# Minibinder design review: an HPt domain-containing protein from Flammeovirga

Target, an HPt domain-containing protein from Flammeovirga: MKPNFIKTYLTIPLLKMKIWEEIKTFAQEEYQQLSIIKCFQRDFYDLISEARGGITENNQTLLLQSLHTLKGIAGTIGATRLQFITKEAEGMARIDNAFIDEIEHCGKVSIDALNNHCG

Starting minibinder: MDDEKVLKKTMEKVEEAAEKYPAEELVEKAIELTEDFLDAISDNDSFRKGALKFAARFLRTMVSKSDDKKMLLEIIKEMLPHFLKLAEEIRAEQ

Predicted starting complex, target first:
Amino acid sequence: MKPNFIKTYLTIPLLKMKIWEEIKTFAQEEYQQLSIIKCFQRDFYDLISEARGGITENNQTLLLQSLHTLKGIAGTIGATRLQFITKEAEGMARIDNAFIDEIEHCGKVSIDALNNHCG
Amino acid sequence: MDDEKVLKKTMEKVEEAAEKYPAEELVEKAIELTEDFLDAISDNDSFRKGALKFAARFLRTMVSKSDDKKMLLEIIKEMLPHFLKLAEEIRAEQ
Repeated sequence: MKPNFIKTYLTIPLLKMKIWEEIKTFAQEEYQQLSIIKCFQRDFYDLISEARGGITENNQTLLLQSLHTLKGIAGTIGATRLQFITKEAEGMARIDNAFIDEIEHCGKVSIDALNNHCG
Repeated sequence: MDDEKVLKKTMEKVEEAAEKYPAEELVEKAIELTEDFLDAISDNDSFRKGALKFAARFLRTMVSKSDDKKMLLEIIKEMLPHFLKLAEEIRAEQ
């Protein structure tokens, strides 16, 4: 782990609110916003599961593709801390399940934060 | 072709699809058009994959709950400019 990763990671907000507020302009009803978050949550957990499968089966291609896509959806919804940690993971020579656990935790708290900004 | 012209043409194709297809087929056509749009406006593969995945799951979820084509069309027409704004911000940060 790079020495400056921890310092930077902790200073990044969970959400870039500009992005979430722009999403709410086309998802103006609360049920639509909740739907977007549920859709993101399903994709997030699917991608986490794929990444863990990549580690278990020694499939580096699947692992990196999963993280690459996870970085993309995090950026799209405004989960900027999650986007940062997935970008860092993408550049690591070796990724273990302990690091995936950290990514998963970041995603869970990001989803909680999104749910608190509905309505 | 510049991004604003690509956006306008994509929106025209979505509107044509809305006149032609029922809601579920409109959604599937819109996803195809969104993929073409993202390919035309961005070189960032991670962004294109993420935005397409977001659009596909959200639109399919919405149409599973309602066949209201007017609501679906309005969502699509606002979502495409949002993706363009994201693509522009990504380029500015690189």

No experiment stands behind the structures or binding outcomes here; all are computed predictions.

## E93L

Predicted affinity with E93L is compromised relative to the start. The glutamate, on binder helix 4, forms a salt bridge with target K16, while leucine finds no lasting partner. Losing that charge pair probably outweighs a new one between binder K85 and target E22.

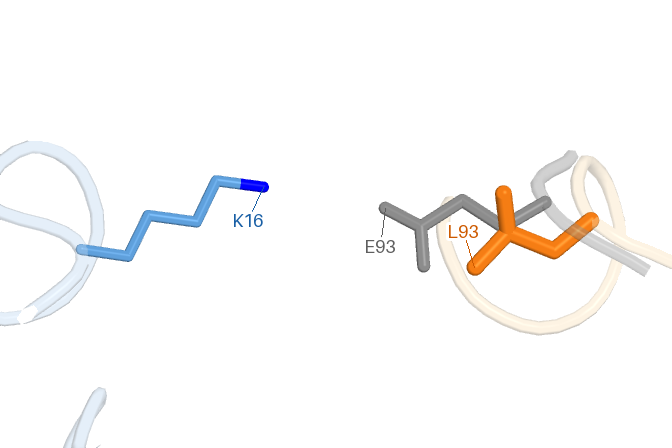
E93L beside target K16, with the old side chain in gray, the new one in orange and target residues in blue. These views use one predicted model apiece and draw its polar contacts as dashes; a bond that most other predictions lack is treated as absent in the text.

## D45F+F47L

D45F+F47L leaves a much weaker predicted binder. On helix 3, F45 still rests against target H68 but cannot make aspartate's hydrogen bond to it. Position 47 only grazes the target with either side chain. The missing bond is a plausible cause, though the two swaps are not separated.

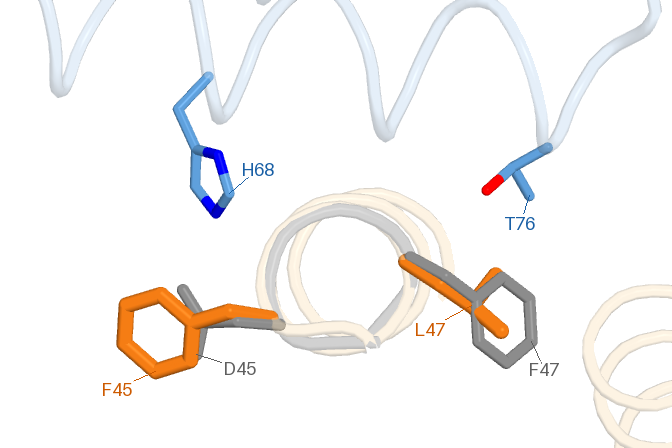
D45F+F47L with target H68 and T76.

## E78K

The computed verdict on E78K is beneficial, and the swap is carried forward in the best design so far. This helix 4 position lies against target F26 before and after, while binder K85 gains packing and a salt bridge with target E22. That bridge also appears with E93L, so it is hardly the whole explanation. A more positive helix may suit the surface around target E22.

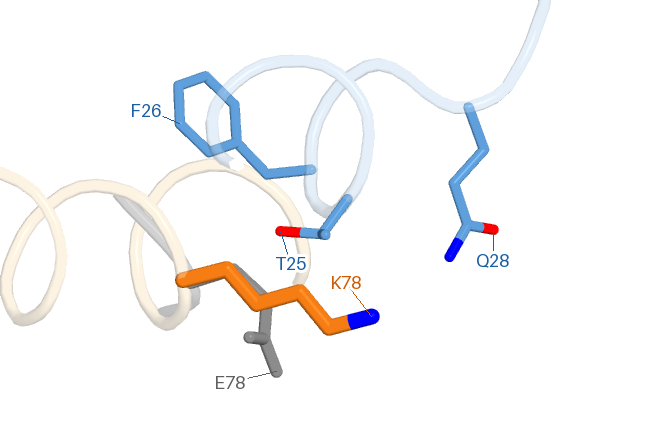
E78K with target T25, F26 and Q28.

## D45E+L86Y

Incorporating D45E+L86Y is expected to reduce affinity relative to the E78K design. Glutamate keeps the charge at binder position 45 but loses the hydrogen bond to target H68, suggesting that length matters. On helix 4, Y86 keeps target I19 and trades T76 for packing and a hydrogen bond at the G75 backbone. Either swap could be responsible.

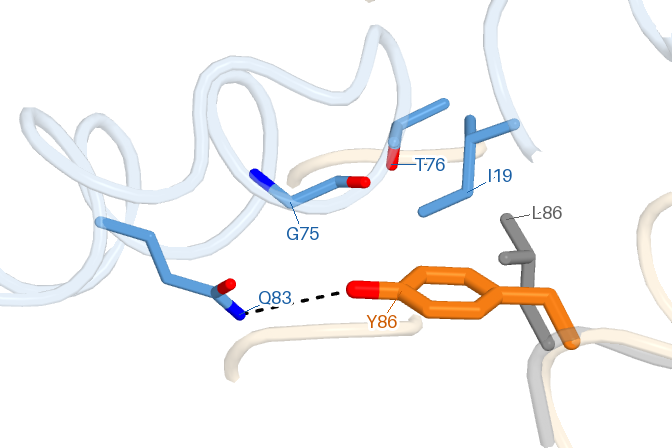
L86Y with target I19, G75, T76 and Q83.

## K49Y+M79A

K49Y+M79A strongly disfavors binding in the model. Binder position 49, on helix 3, only skims the target as either residue. On helix 4, A79 still meets target F26, but binder F54 loses contact with that ring. Trimming the methionine may loosen the hydrophobic cluster there, although the tyrosine could contribute too.

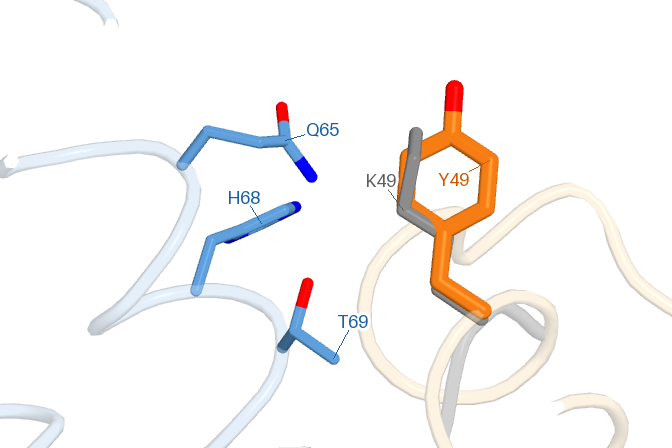
K49Y with target Q65, H68 and T69.

## E24P

Predicted affinity with E24P is essentially unaltered. This helix 2 position has no persistent target contact as glutamate or proline, which probably explains the indifference. The swap is not kept.

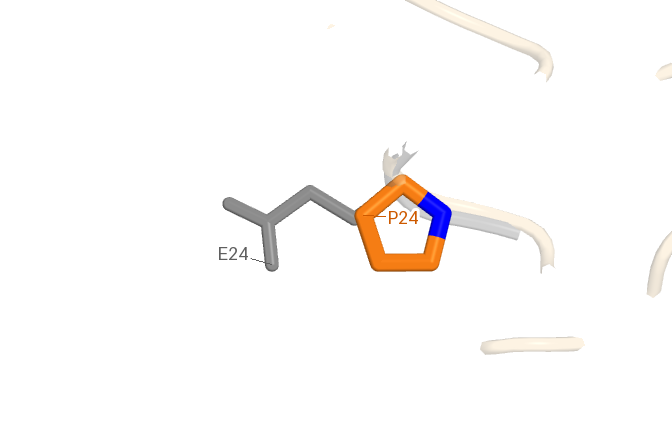
E24P, with no target residue near enough to draw.

## L26F

L26F leaves a binder predicted to be about equally good, and is not retained. Binder position 26, also on helix 2, stays off the target with either side chain. Binder L86 loses its packing against target T76 at no evident cost.

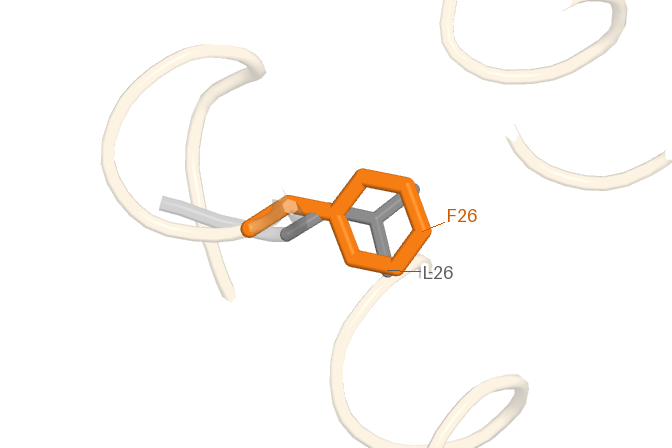
L26F in the binder, with no target residue within drawing range.

## R57K+L86F

The computed verdict on R57K+L86F is strongly detrimental. On helix 3, R57 lies along target C39, R42 and D43 and forms salt bridges with D43 and D46. Lysine keeps C39 and D43 but loses R42 and D46. Binder F86 retains leucine's partners and adds target G75. Arginine's broad charged tip is probably better at spanning the acids, though its role is not isolated.

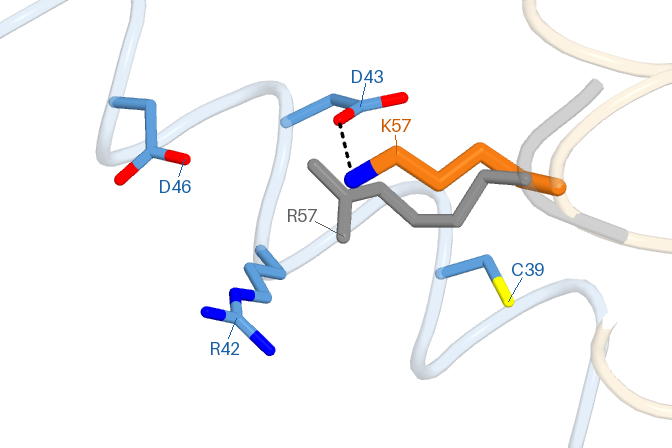
R57K with target C39, R42, D43 and D46.

## F54Y

Incorporating F54Y is expected to reduce affinity sharply. On helix 3, F54 nestles among target F26, I36 and T76, and tyrosine loses the F26 contact. The only chemical difference is a hydroxyl, so this largely nonpolar site seems to lack either room or a hydrogen-bond partner for it.

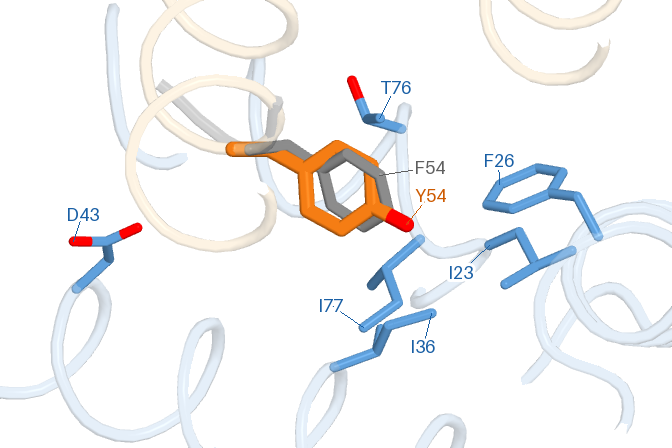
F54Y with target I23, F26, I36, D43, T76 and I77.

## S46W+F58Y

S46W+F58Y, both on helix 3, strongly disfavors predicted binding. W46 keeps its backbone hydrogen bond to target H68 and spreads over K71 and G72, but gives up serine's bonds to the backbone of H68 and G72. Binder Y58 retains target I36, while both it and binder F54 lose target F26. Either loss could account for the drop.

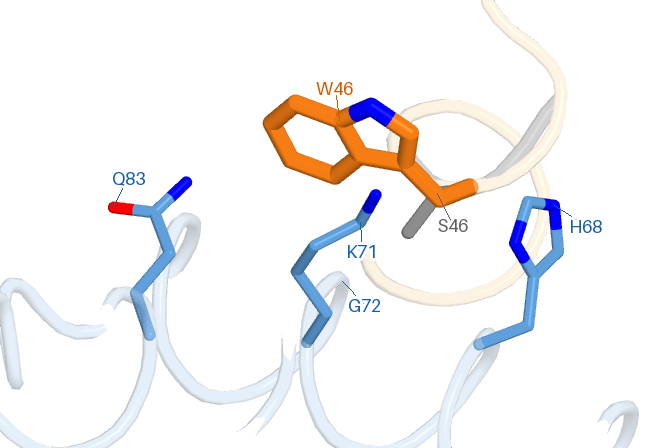
S46W with target H68, K71, G72 and Q83.

## R57V+K78V

Modelled affinity with R57V+K78V is severely compromised. Binder V57 reaches only target C39, forfeiting the salt bridges to D43 and D46, and a new bridge from binder K53 to target D43 does not rescue the design. Binder V78 touches target T25 as well as F26, but replaces the lysine that helped earlier. Both lost charges may matter.

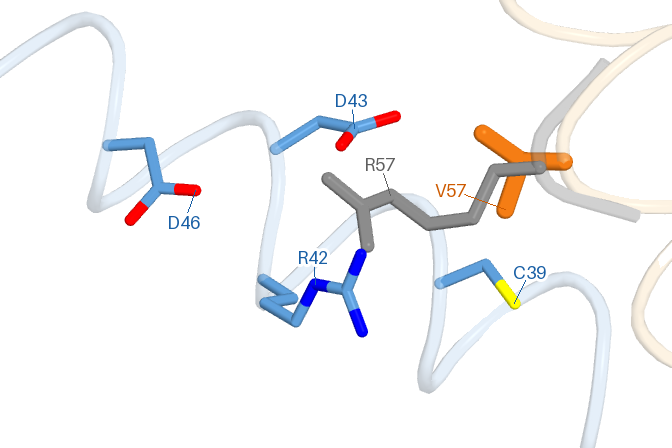
R57V with target C39, R42, D43 and D46.

## S46E+K78D

S46E+K78D leaves a far weaker predicted binder. Binder E46 gains a salt bridge with target K71 but loses serine's hydrogen bonds to the H68 and G72 backbone. Binder D78 stays against target F26 while restoring a negative charge where lysine did better than glutamate. Both changes plausibly hurt.

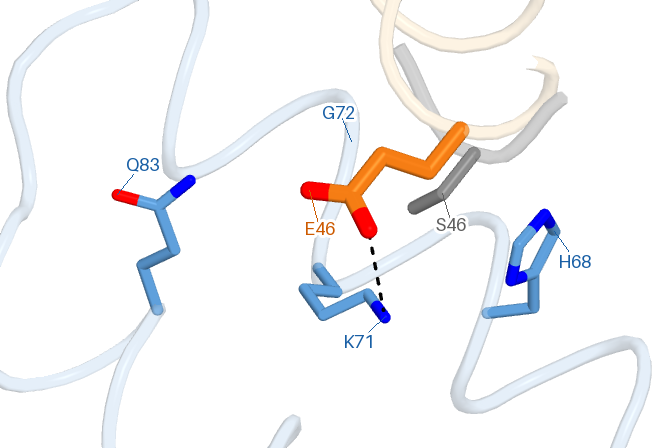
S46E with target H68, K71, G72 and Q83.

## S46E+I75R

The computed verdict on S46E+I75R is strongly detrimental. Binder E46 again pairs with target K71, now with none of serine's hydrogen bonds left. On helix 4, where I75 hardly reaches the target, R75 lies against target F26 and Q28 and hydrogen-bonds to Q32 and the F26 backbone. S46E is common to this setback and the previous one, making it the likelier cause, though it is not tested alone.

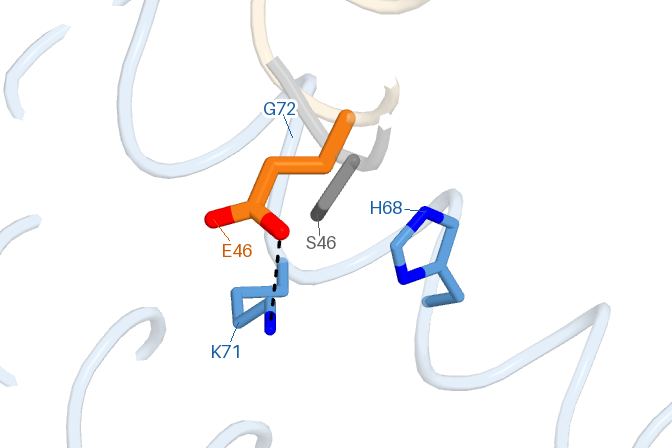
S46E with target H68, K71 and G72.

## L86I

Incorporating L86I is expected to reduce affinity. The binder's leucine touches target I19 and T76, whereas isoleucine keeps only T76. The two are similarly hydrophobic, so shape is the likely issue: branching nearer the backbone seems to put I19 out of reach.

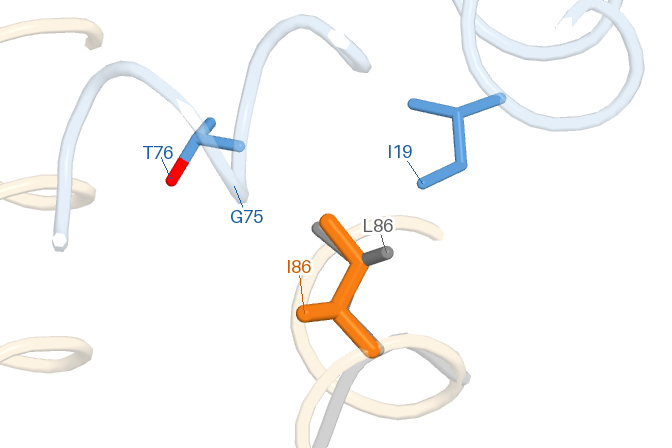
L86I with target I19, G75 and T76.

## G50H

G50H, on helix 3, strongly disfavors binding in the model. Glycine lightly brushes target T69, G72, I73 and T76. Histidine presses against T69, G72 and I73, while binder D45 and the backbone of S46 lose their hydrogen bonds to target H68. A bulky side chain here probably wedges the helices apart.

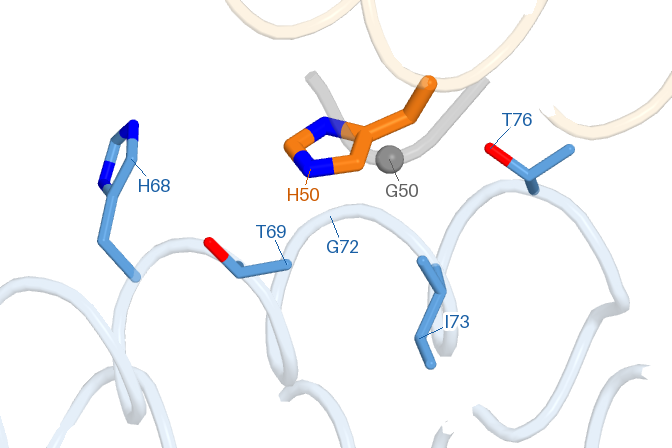
G50H with target H68, T69, G72, I73 and T76.

## D45K

Predicted affinity with D45K is compromised. Lysine loses the hydrogen bond to target H68 and scarcely meets its ring. Phenylalanine and glutamate lose the same bond, and this single swap supports the inference that the short aspartate is well placed to accept it.

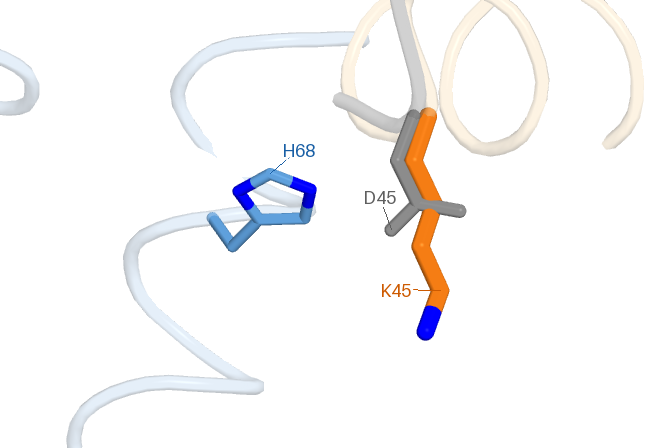
D45K with target H68.

## T61D+L86R

T61D+L86R leaves a stronger predicted binder, and both swaps join E78K in the best design so far. On helix 3, D61 keeps threonine's contact with target C39 and adds a hydrogen bond to S35, while binder F58 gains packing against target Q32 and S35. Binder R86 gives up target T76 but holds I19, presumably through its long nonpolar stem, despite the nearby positive charge of target K16. A closer fit around target S35 may explain the gain, but neither swap can be credited alone.

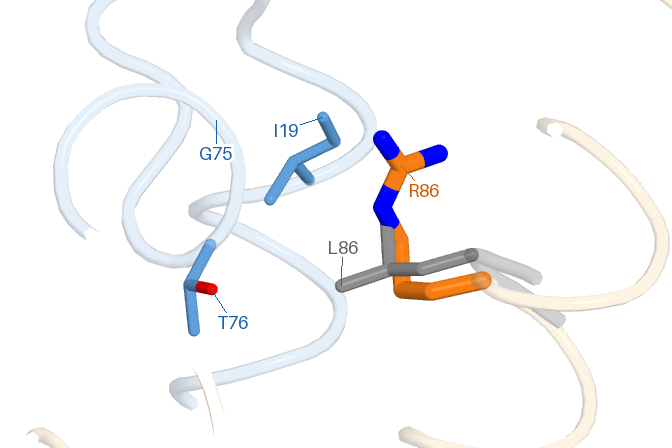
L86R with target I19, G75 and T76.

## F58I

The computed verdict on F58I, against the new best design so far, is detrimental. The binder's ring spans target F26, Q32, S35 and I36, whereas isoleucine meets only I36 and C39. Binder F54 also loses target F26, and binder M62 loses target Y31. The broad ring appears to support its neighbors' packing as well as its own.

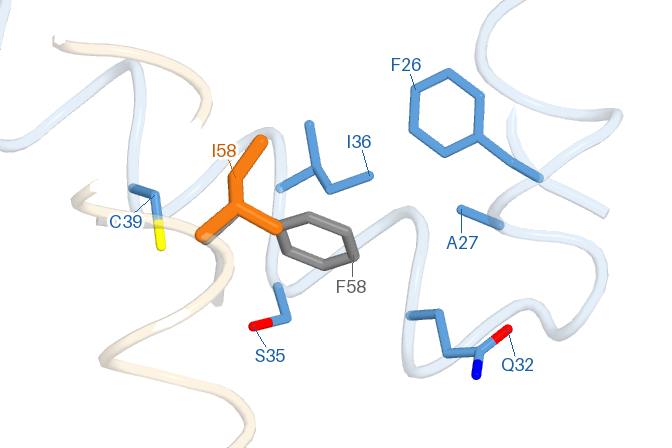
F58I with target F26, A27, Q32, S35, I36 and C39.

## A51L

A51L, on helix 3, disfavors predicted binding. Leucine preserves the backbone hydrogen bond to target T76 and adds packing there, but binder F54 loses target I23. The extra bulk may nudge F54 out of place, though the contacts do not clearly explain the result.

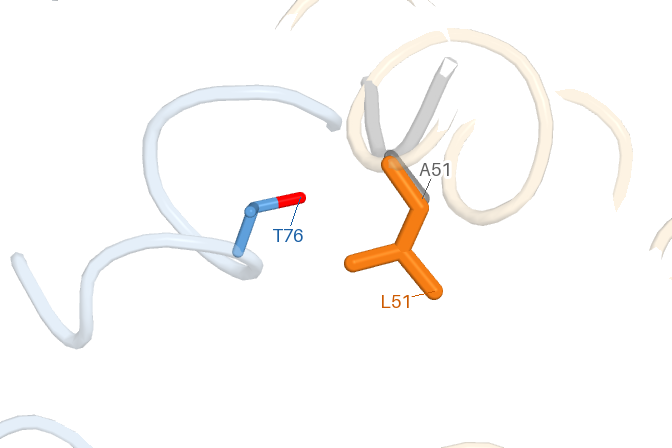
A51L with target T76.

## E78K+T61D+L86R and what the target wants

The best design overall carries E78K+T61D+L86R and is predicted to bind far better than the start, with a confidently modelled interface.

Final sequence: MDDEKVLKKTMEKVEEAAEKYPAEELVEKAIELTEDFLDAISDNDSFRKGALKFAARFLRDMVSKSDDKKMLLEIIKKMLPHFLKRAEEIRAEQ

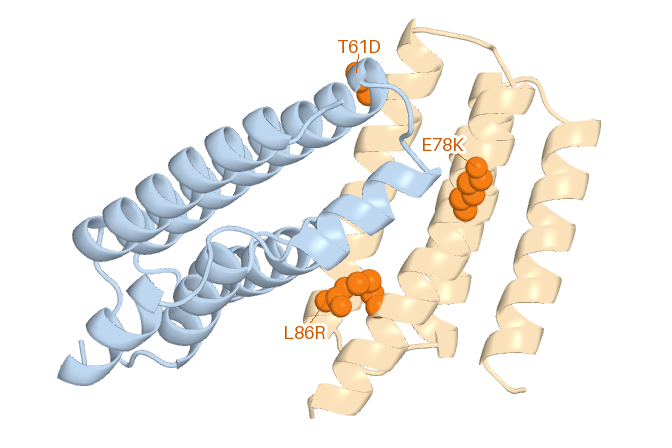
The final complex, with the target in pale blue, the binder in pale orange and side chains that differ from the start as orange spheres.

The predictions favor a nonpolar center, with phenylalanines at binder positions 54 and 58 against target F26 and I36, and binder K78, M79 and H82 also gathered around target F26. Tyrosine at 54 and isoleucine at 58 each hurt on their own.

Along target H68 to T76, they favor small binder residues: D45 and S46 for hydrogen bonds, and G50 and A51 apparently for a close approach. Every design that enlarges one of these fares worse, even when it gains contacts.

Among polar positions, they favor binder R57 bridging target D43 and D46, though that evidence comes from paired swaps, and lysine over glutamate at 78. Binder D61 beside target S35 is favored together with R86, which reaches target I19. Isoleucine at 86 is best avoided, and aromatics there appear only in unfavorable pairs. At the edge, binder K85 and E89 pair with target E22 and K18, respectively. Binder E93 is preferred to leucine, although its bridge to target K16 is absent from the final model. The swaps on helix 2, away from the interface, make no appreciable predicted difference.